User: The target is a Bet v I/Major latex protein domain-containing protein from Thalictroideae.

Target sequence: MAEQKQWKKWQAKLSAKLTGSSTDQIWPLLEDYCNIHKWLQVLDTCYHVEGSPDPGQPGCIRYCSGPAIPVDKDGDTIIWANEKLLIMDPVERYLSYEINENNTGFDNYVATIKVVPGDNDNQNGCEIEWSFVSNPIKGLTLENFVSYIRSNLDTMAKRMEVATQAV

Starting antibody Fv: VH: QVQLVQSGAEVKKPGASVKVSCKAFGYSLTNYFIHWVRQAPGQGLEWVGWINPTNGETNYAQKFQGRVTMTRDTSISTAYMELSRLRSDDTAVYYCARLYQMYVIFDIWGQGTMVTVSS VL: DIQMTQSPSSVSASVGDRVTIACRASESIEDVLNWYQQRPGKAPQLLIYAADLLASGVPSRFSGSGSGTDFTLTINSLQPEDFATYYCQQSAVSPSTFGGGTKLEIK

Structure prediction before any mutation:
């Protein structure tokens, strides 16, 4: 029953196609680890946590935060998380990170984001793949969380296309 | 200040249609889904549907399928709900609300639009 | 669709009282339950999410509890501004559905 759900890990893999933006254009945006807030509507702030390894090195921690719930009320709280880089592989164009301290209910969340070349129908483009493994998150179902990641991935892809196609 | 501002009250005859507008201020309309919820006089809240303003995708409650159309015009930061073949039991206050997706909650609501259907 | 049943449908209470409002889901929704407050003539406002987390700016006299199918909203030491209608909402299964509401009236 409820006890069994606590022991089942959540996992999923989602992708978004980007047309007209190559892997060489998109990967550097993700590699710039401490600027992820530029691509996600849910974040206001992202910065390198002093004392952690330099950006791009395993162990680097980025502090990410967004508006309180509701967003425009005087609030004692913001939504925040420390995200620790586990792997940065610029050759295979992927990175993995885990969420450590946070106030949003993430529990043992590990994500991998990879950029792959487009297929036959998208030869000049690429895809961003976002996969994760996590314990269940308070206040969510797996289906709701997958929808949340889908929305973030689609926004990321759109913003990155706009930013790279102006070049 | 983040807010949603709706169009004014409407009086309609049975069989007519009504189109309610919902304008976003203080944020980009395309960053959040817009849901529509109605409330008949003295009654509870009833979900009507949602629109994704980025791409125009919609999802309607089965009760309203075939009678409701949700649209948006991102150039003026406005979402719309149109309900056709009105009946007297469609008399209600219609709210638009912004979805905060992380917890599937409505964090900002419009002021409501009263739609009265009377013969 | 998941049916949400609130009880009582109304309650009379005095300033300073403690009030408990119940919400029951027709099937398990885990902790994916939200509470809204609606003052007369106003739109609903978020009060509690994830069963027991207070929205920004909500006074600590409000609390939520429960999981699975049975949930409660508790208001300790009622204030004049707390006389309103309260709705629960499940968001675990699409379509999201609301309870019928509980009207809290001054005695």
């Amino acid at each position: 029953m409820a006890e069994q759900k606590q022991w089942k890990k959540w996992q999923a893999k989602l992708s978004a196609k980007l047309t007209g933006s190559s892997t060489d254009q998109i990967w550097p945006l993700l590699e710039d680890y401490c600027n992820i807030h530029k691509w996600l509507q849910v974040l206001d702030t992202c910065y390198h946590v002093e004392g952690s390894p330099d950006p791009g090195q395993p162990g680097c921690i980025r502090y990410c935060s967004g508006p309180a719930i509701p967003v425009d009320k005087d609030g004692d709280t913001i939504i925040w998380a420390n995200e620790k880089l586990l792997i940065m592989d610029p050759v295979e164009r992927y990175l993995s990170y885990e969420i450590n301290e946070n106030n949003t209910g993430f529990d043992n969340y590990v994500a991998t984001i990879k950029v792959v070349p487009g297929d036959n129908d998208n030869q000049n483009g690429c895809e961003i793949e976002w996969s994760f493994v996590s314990n269940p998150i308070k206040g969510l179902t797996l289906e709701n969380f997958v929808s949340y990641i889908r929305s973030n991935l689609d926004t990321m892809a759109k913003r990155m296309e706009v930013a790279t196609q102006a070049v | 200040q983040v807010q949603l501002v709706q169009s004014g009250a409407e009086v309609k005859k049975p069989g007519a249609s009504v189109k309610v507008s919902c304008k976003a201020f203080g944020y980009s309309l395309t960053n959040y889904f817009i849901h529509w919820v109605r409330q008949a006089p003295g009654q509870g809240l009833e979900w009507v549907g949602w629109i994704n303003p980025t791409n125009g995708e919609t999802n309607y409650a089965q009760k309203f399928q075939g009678r409701v159309t949700m649209t948006r015009d991102t150039s003026i930061s406005t979402a719309y709900m149109e309900l056709s073949r009105l009946r007297s039991d469609d008399t209600a206050v219609y709210y638009c609300a912004r979805l905060y997706q992380m917890y599937v909650i409505f964090d900002i609501w419009g002021q409501g639009t009263m739609v009265t259907v009377s013969s | 669709d998941i049916q949400m049943t609130q009880s009582p449908s109304s309650v009379s209470a005095s300033v300073g009282d403690r009030v408990t409002i119940a919400c029951r889901a027709s099937e398990s929704i885990e902790d994916v339950l939200n509470w809204y407050q609606q003052r007369p003539g106003k739109a609903p406002q978020l009060l509690i999410y994830a069963a027991d987390l207070l929205a920004s700016g909500v006074p600590s006299r409000f609390s939520g509890s429960g999981s699975g199918t049975d949930f409660t909203l508790t208001i300790n030491s009622l204030q004049p501004e707390d006389f309103a209608t309260y709705y629960c909402q499940q968001s675990a299964v699409s379509p999201s559905t609301f309870g019928g509401g509980t009207k809290l009236e001054i005695k």

All structures and effects on binding are inferred from computational predictions, not measured.

Is H:Tyr103Phe predicted to compromise binding relative to the starting reference? H: and L: mark the antibody's heavy and light chains, target residues have no prefix, and each chain is numbered sequentially.

Model: No, it's a predicted improvement. In CDR-H3, the tyrosine rests against Ile69 and hydrogen-bonds to the Thr104 backbone. Phenylalanine gives up that bond and meets Ile79 instead, while H:Val104 gains contact with Leu140. This largely hydrophobic patch seems to prefer a ring without a hydroxyl. The mutant becomes the reference.

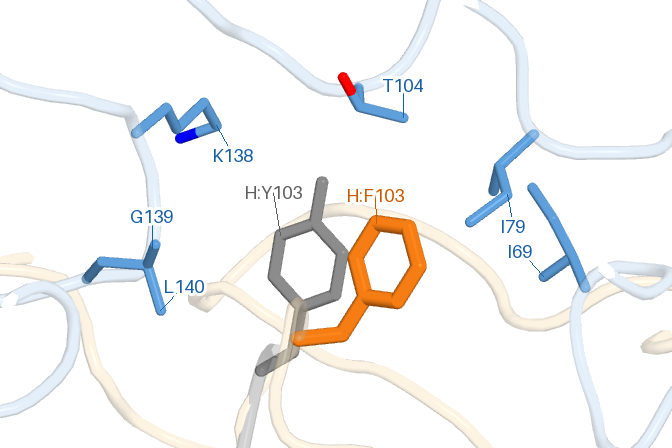
H:Tyr103Phe, with the old side chain gray, the new one orange, and target residues including Ile69, Ile79 and Thr104 blue. Throughout, dashed lines are the polar contacts of just the one model drawn; the text follows the consensus of the predictions, so the two can differ.

User: True or false: H:Ile105Val would boost affinity for the target.

Model: False; predicted affinity stays level. This CDR-H3 isoleucine only grazes Pro70, and valine makes no lasting contact, so the missing methyl probably contributes little. The reference stays.

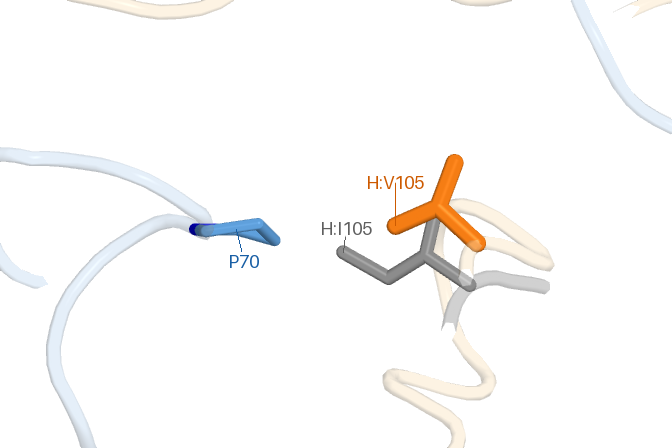
H:Ile105Val beside target Pro70.

User: Does L:Val32Ala give the target a stronger partner than the reference?

Model: No, a weaker one, as modelled. Valine in CDR-L1 sits against Gly139 and Leu140, which alanine hardly reaches. New contacts with Ile69 and Thr141 appear elsewhere, but H:Val104 loses Leu140 and H:Gln101 loses its bond to the Ser147 backbone. Alanine is probably too small here, and valine stays.

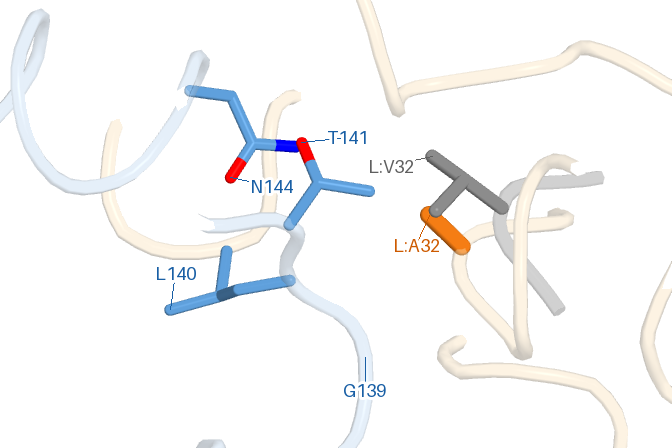
L:Val32Ala with target Gly139, Leu140 and Thr141.

User: Does H:Tyr100Phe reduce binding?

Model: No, it increases predicted binding. In the reference, this CDR-H3 tyrosine only brushes Pro67, Ala68 and Ile79, whereas phenylalanine settles against Pro67, Pro70 and Ile79. Dropping the hydroxyl plausibly lets the ring fit this nonpolar surface better. The edit is carried forward.

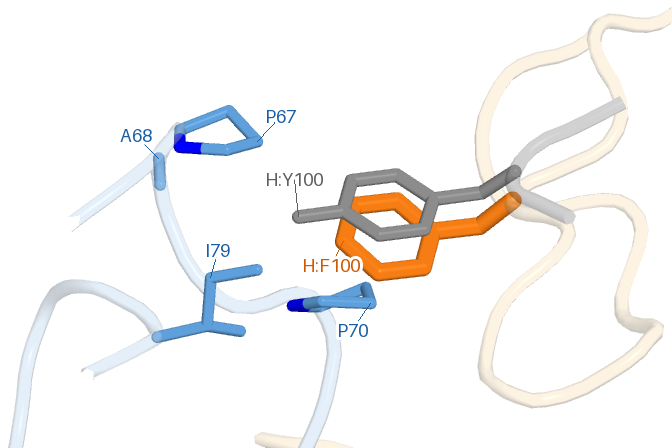
H:Tyr100Phe with target Pro67, Ala68, Pro70 and Ile79.

User: Does H:Met102Val + L:Ala50His compromise binding relative to the reference?

Model: Yes, it is predicted to. In CDR-H3, methionine contacts Phe106 and Tyr148; the shorter valine keeps Tyr148 but trades Phe106 for Thr104. In CDR-L2, alanine touches Lys138 and bonds to it through the backbone, while histidine engages Gly139 instead. Lys138 also loses its salt bridge with L:Asp52 and its packing with L:Leu53, and H:Glu57 nears the like-charged Asp154. New hydrogen bonds from CDR-L3 apparently don't compensate. Either edit could be responsible, and neither is kept.

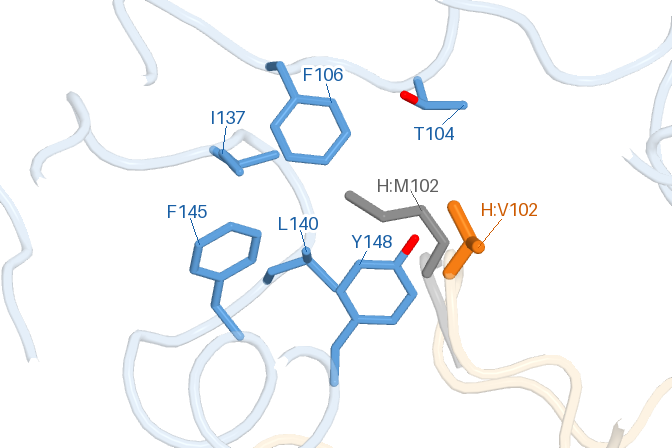
H:Met102Val with target Thr104, Phe106 and Tyr148.

User: True or false: H:Phe100Ile + L:Ser91Met would boost affinity.

Model: True, computed affinity goes up. Isoleucine lies against Ile69, replacing the ring's contacts with Pro67, Pro70 and Ile79. In CDR-L3, methionine keeps serine's hydrogen bond to Asn144, which uses the binder's backbone. Elsewhere, H:Met102 gains Ile137 and Phe145 and L:Ser56 gains a backbone bond with Asp72, though H:Gln101 loses its bond to the Ser147 backbone. Better hydrophobic packing may explain the gain, but neither edit can be credited alone. This mutant is the new reference.

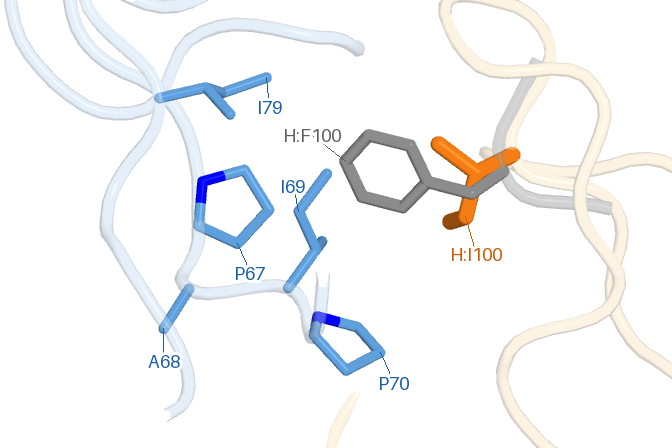
H:Phe100Ile with target Pro67, Ile69, Pro70 and Ile79.

User: Does H:Gln101Trp make a stronger partner than the reference?

Model: No, the prediction is a weaker one. This CDR-H3 glutamine hydrogen-bonds to Ser147 and Ser151 while leaning on Tyr148. Tryptophan covers the same residues without those bonds, and H:Phe103 loses Thr104. The serines on this helix likely favor an amide over a bulky ring. Glutamine stays.

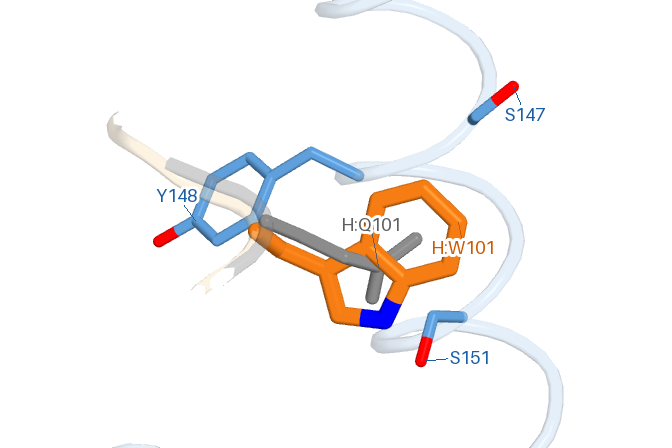
H:Gln101Trp with target Ser147, Tyr148 and Ser151.

User: Does L:Asp31Gly reduce binding?

Model: No, modelled binding holds. The CDR-L1 aspartate forms a salt bridge with Lys138 and a hydrogen bond to the Gly139 backbone. Glycine merely skims Gly139, and the bond from L:Ala50 to Lys138 goes too. The contacts don't explain why these losses are tolerated. The reference is unchanged.

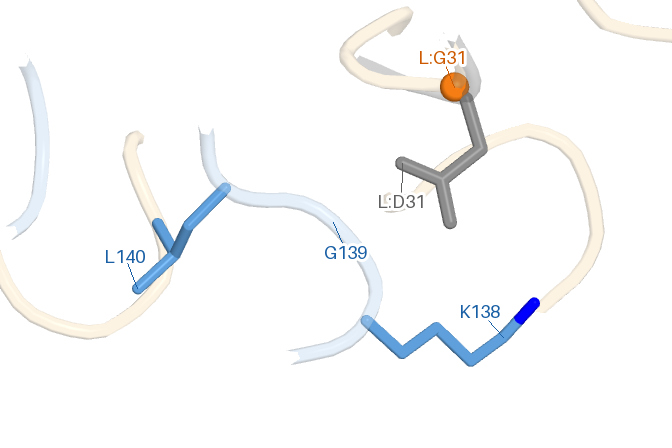
L:Asp31Gly with target Lys138, Gly139 and Leu140.

User: Does L:Val32Asn + L:Ser56Leu compromise binding?

Model: Yes, it compromises predicted binding. Asparagine replaces valine's packing against Gly139 and Leu140 with hydrogen bonds to the Gly139 backbone and Asn144. In CDR-L2, serine pairs backbone to backbone with Pro70 and Asp72 and also bonds to Asp76. Leucine only presses against Pro70, Asp72 and Thr77, and neighboring L:Gly57 loses its backbone bond with Lys73. Breaking this network is a plausible cause, though the edits aren't tested separately. Neither is kept.

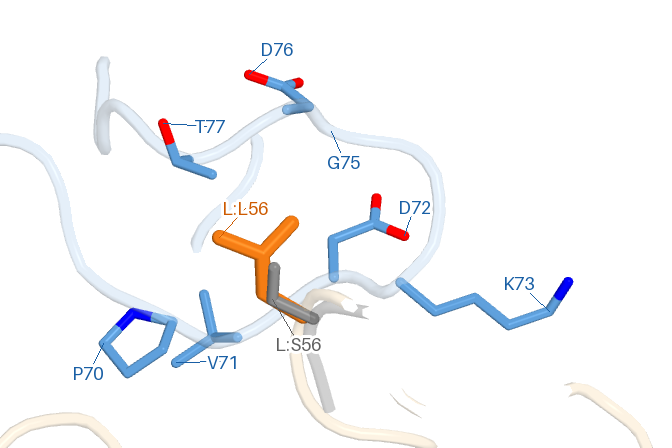
L:Ser56Leu with target Pro70, Asp72, Lys73, Asp76 and Thr77.

User: True or false: H:Met102Leu would boost affinity.

Model: False; expected affinity stays level. Methionine nestles among Phe106, Ile137, Leu140, Phe145 and Tyr148. Leucine retains only Phe106 and Tyr148 and adds Thr104, suggesting that a hydrophobic side chain reaching those rings is enough. The reference keeps methionine.

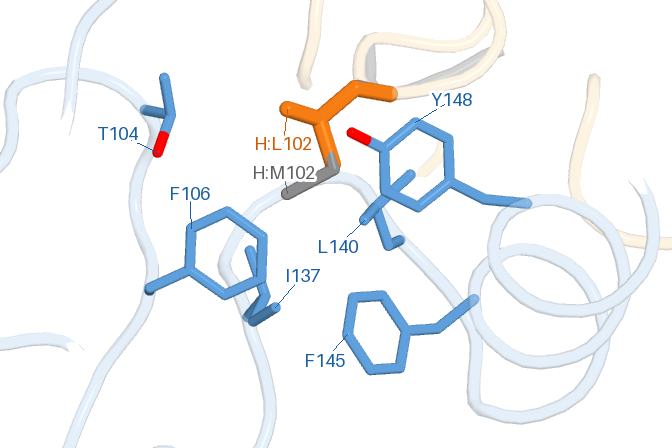
H:Met102Leu with target Thr104, Phe106, Ile137, Leu140, Phe145 and Tyr148.

User: Does H:Asn31Ser + L:Leu53Ile give the target a stronger partner?

Model: No, an equivalent one by prediction. Serine in CDR-H1 touches Gln41 as asparagine does, and isoleucine in CDR-L2 takes over leucine's contact with Lys138. Both edits preserve the side chain's general character, which may be why little changes. Neither is carried forward.

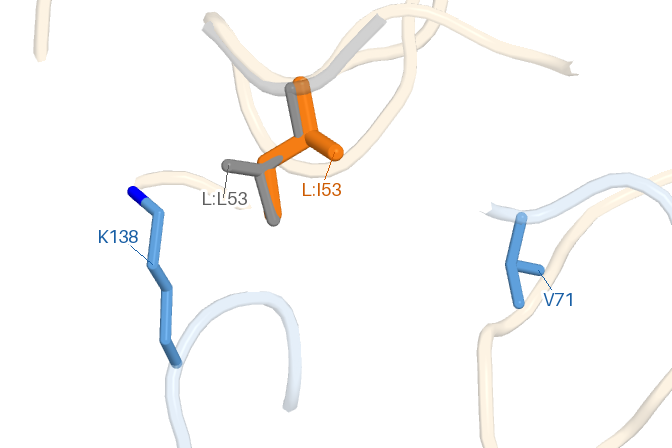
L:Leu53Ile with target Val71 and Lys138.

User: Does H:Phe103Pro reduce binding?

Model: Yes, it reduces predicted binding sharply. In the reference, phenylalanine spans Ile69, Val71, Ile79 and Thr104. Proline meets Ile79 and Tyr148, and the antibody shifts on the target. H:Ile100 loses Ile69, while H:Gln101 loses its Ser147 bond and Tyr148 contact. Proline removes the aromatic ring and constrains the backbone, so it probably disturbs much of CDR-H3. Phenylalanine stays.

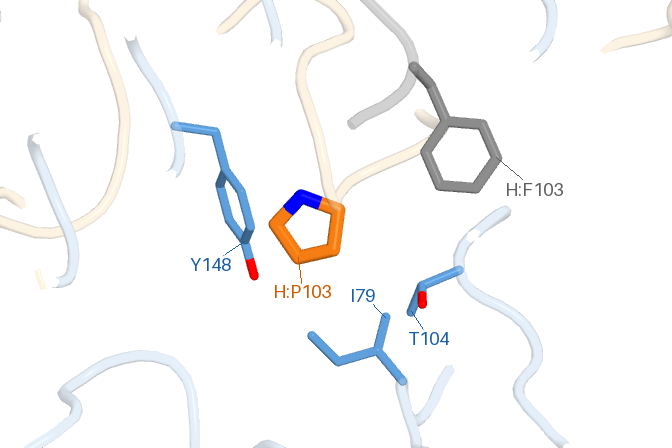
H:Phe103Pro with target Ile79, Thr104 and Tyr148, the old binder overlaid on the new pose.

User: Does L:Val32Thr compromise binding relative to the reference?

Model: No, it is predicted to match it. Threonine loses valine's contact with Leu140 but stays against Gly139 and hydrogen-bonds to its backbone. Its similar size and branched shape, together with that bond, may make it an even trade. The reference keeps valine.

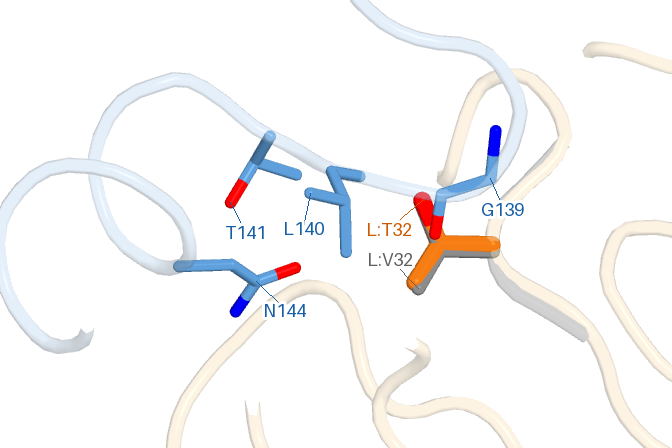
L:Val32Thr with target Gly139 and Leu140.

User: True or false: L:Glu30Arg + L:Val32Leu would boost affinity.

Model: False; predicted affinity goes down. In CDR-L1, glutamate scarcely reaches Leu140 and Thr141, whereas arginine bonds to the Leu140 backbone. Leucine keeps valine's contacts and adds Thr141. However, L:Asp31 no longer packs against Lys138, and L:Met91 loses its bond to Asn144. The added bulk may displace these neighbors, though neither edit can be singled out. The reference stands.

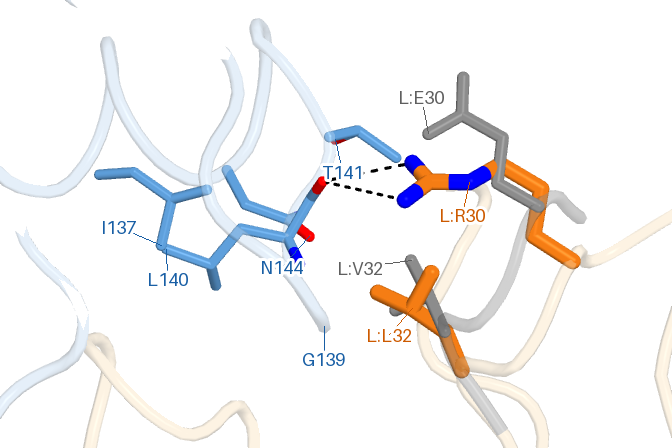
L:Glu30Arg + L:Val32Leu with target Gly139, Leu140, Thr141 and Asn144.

User: Which mutant is best overall?

Model: The one carrying H:Tyr100Ile + H:Tyr103Phe + L:Ser91Met. It is predicted to bind far better than the start, with a confidently modelled interface.

Its sequence: VH: QVQLVQSGAEVKKPGASVKVSCKAFGYSLTNYFIHWVRQAPGQGLEWVGWINPTNGETNYAQKFQGRVTMTRDTSISTAYMELSRLRSDDTAVYYCARLIQMFVIFDIWGQGTMVTVSS VL: DIQMTQSPSSVSASVGDRVTIACRASESIEDVLNWYQQRPGKAPQLLIYAADLLASGVPSRFSGSGSGTDFTLTINSLQPEDFATYYCQQMAVSPSTFGGGTKLEIK

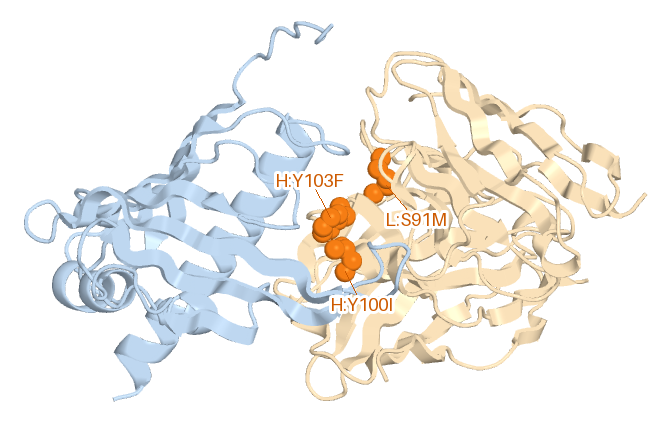
The whole final complex, with the target pale blue, the binder pale orange, and side chains that differ from the start as orange spheres.

User: What does this target want from a binder?

Model: The predictions favor a mostly hydrophobic CDR-H3. That means phenylalanine at H:103 and a nonpolar residue at H:100, facing the patch around Ile69 and Ile79, with H:Ile100 alongside L:Met91 the best combination tried. Methionine or leucine suits H:102, reaching Phe106 and Tyr148. The polar exception is H:Gln101, which bonds to Ser147 and Ser151.

On the light chain, they favor a compact branched residue, valine or threonine, at L:32 against Gly139. Paired edits suggest, less firmly, keeping L:Ser56 bonded to the loop from Pro70 to Asp76 and preserving the CDR-L2 contacts with Lys138. The L:Asp31 salt bridge appears dispensable, and H:31, H:105 and L:53 tolerate conservative edits.

The predictions argue against tyrosine at H:100 or H:103, tryptophan at H:101, alanine at L:32 and, above all, proline at H:103.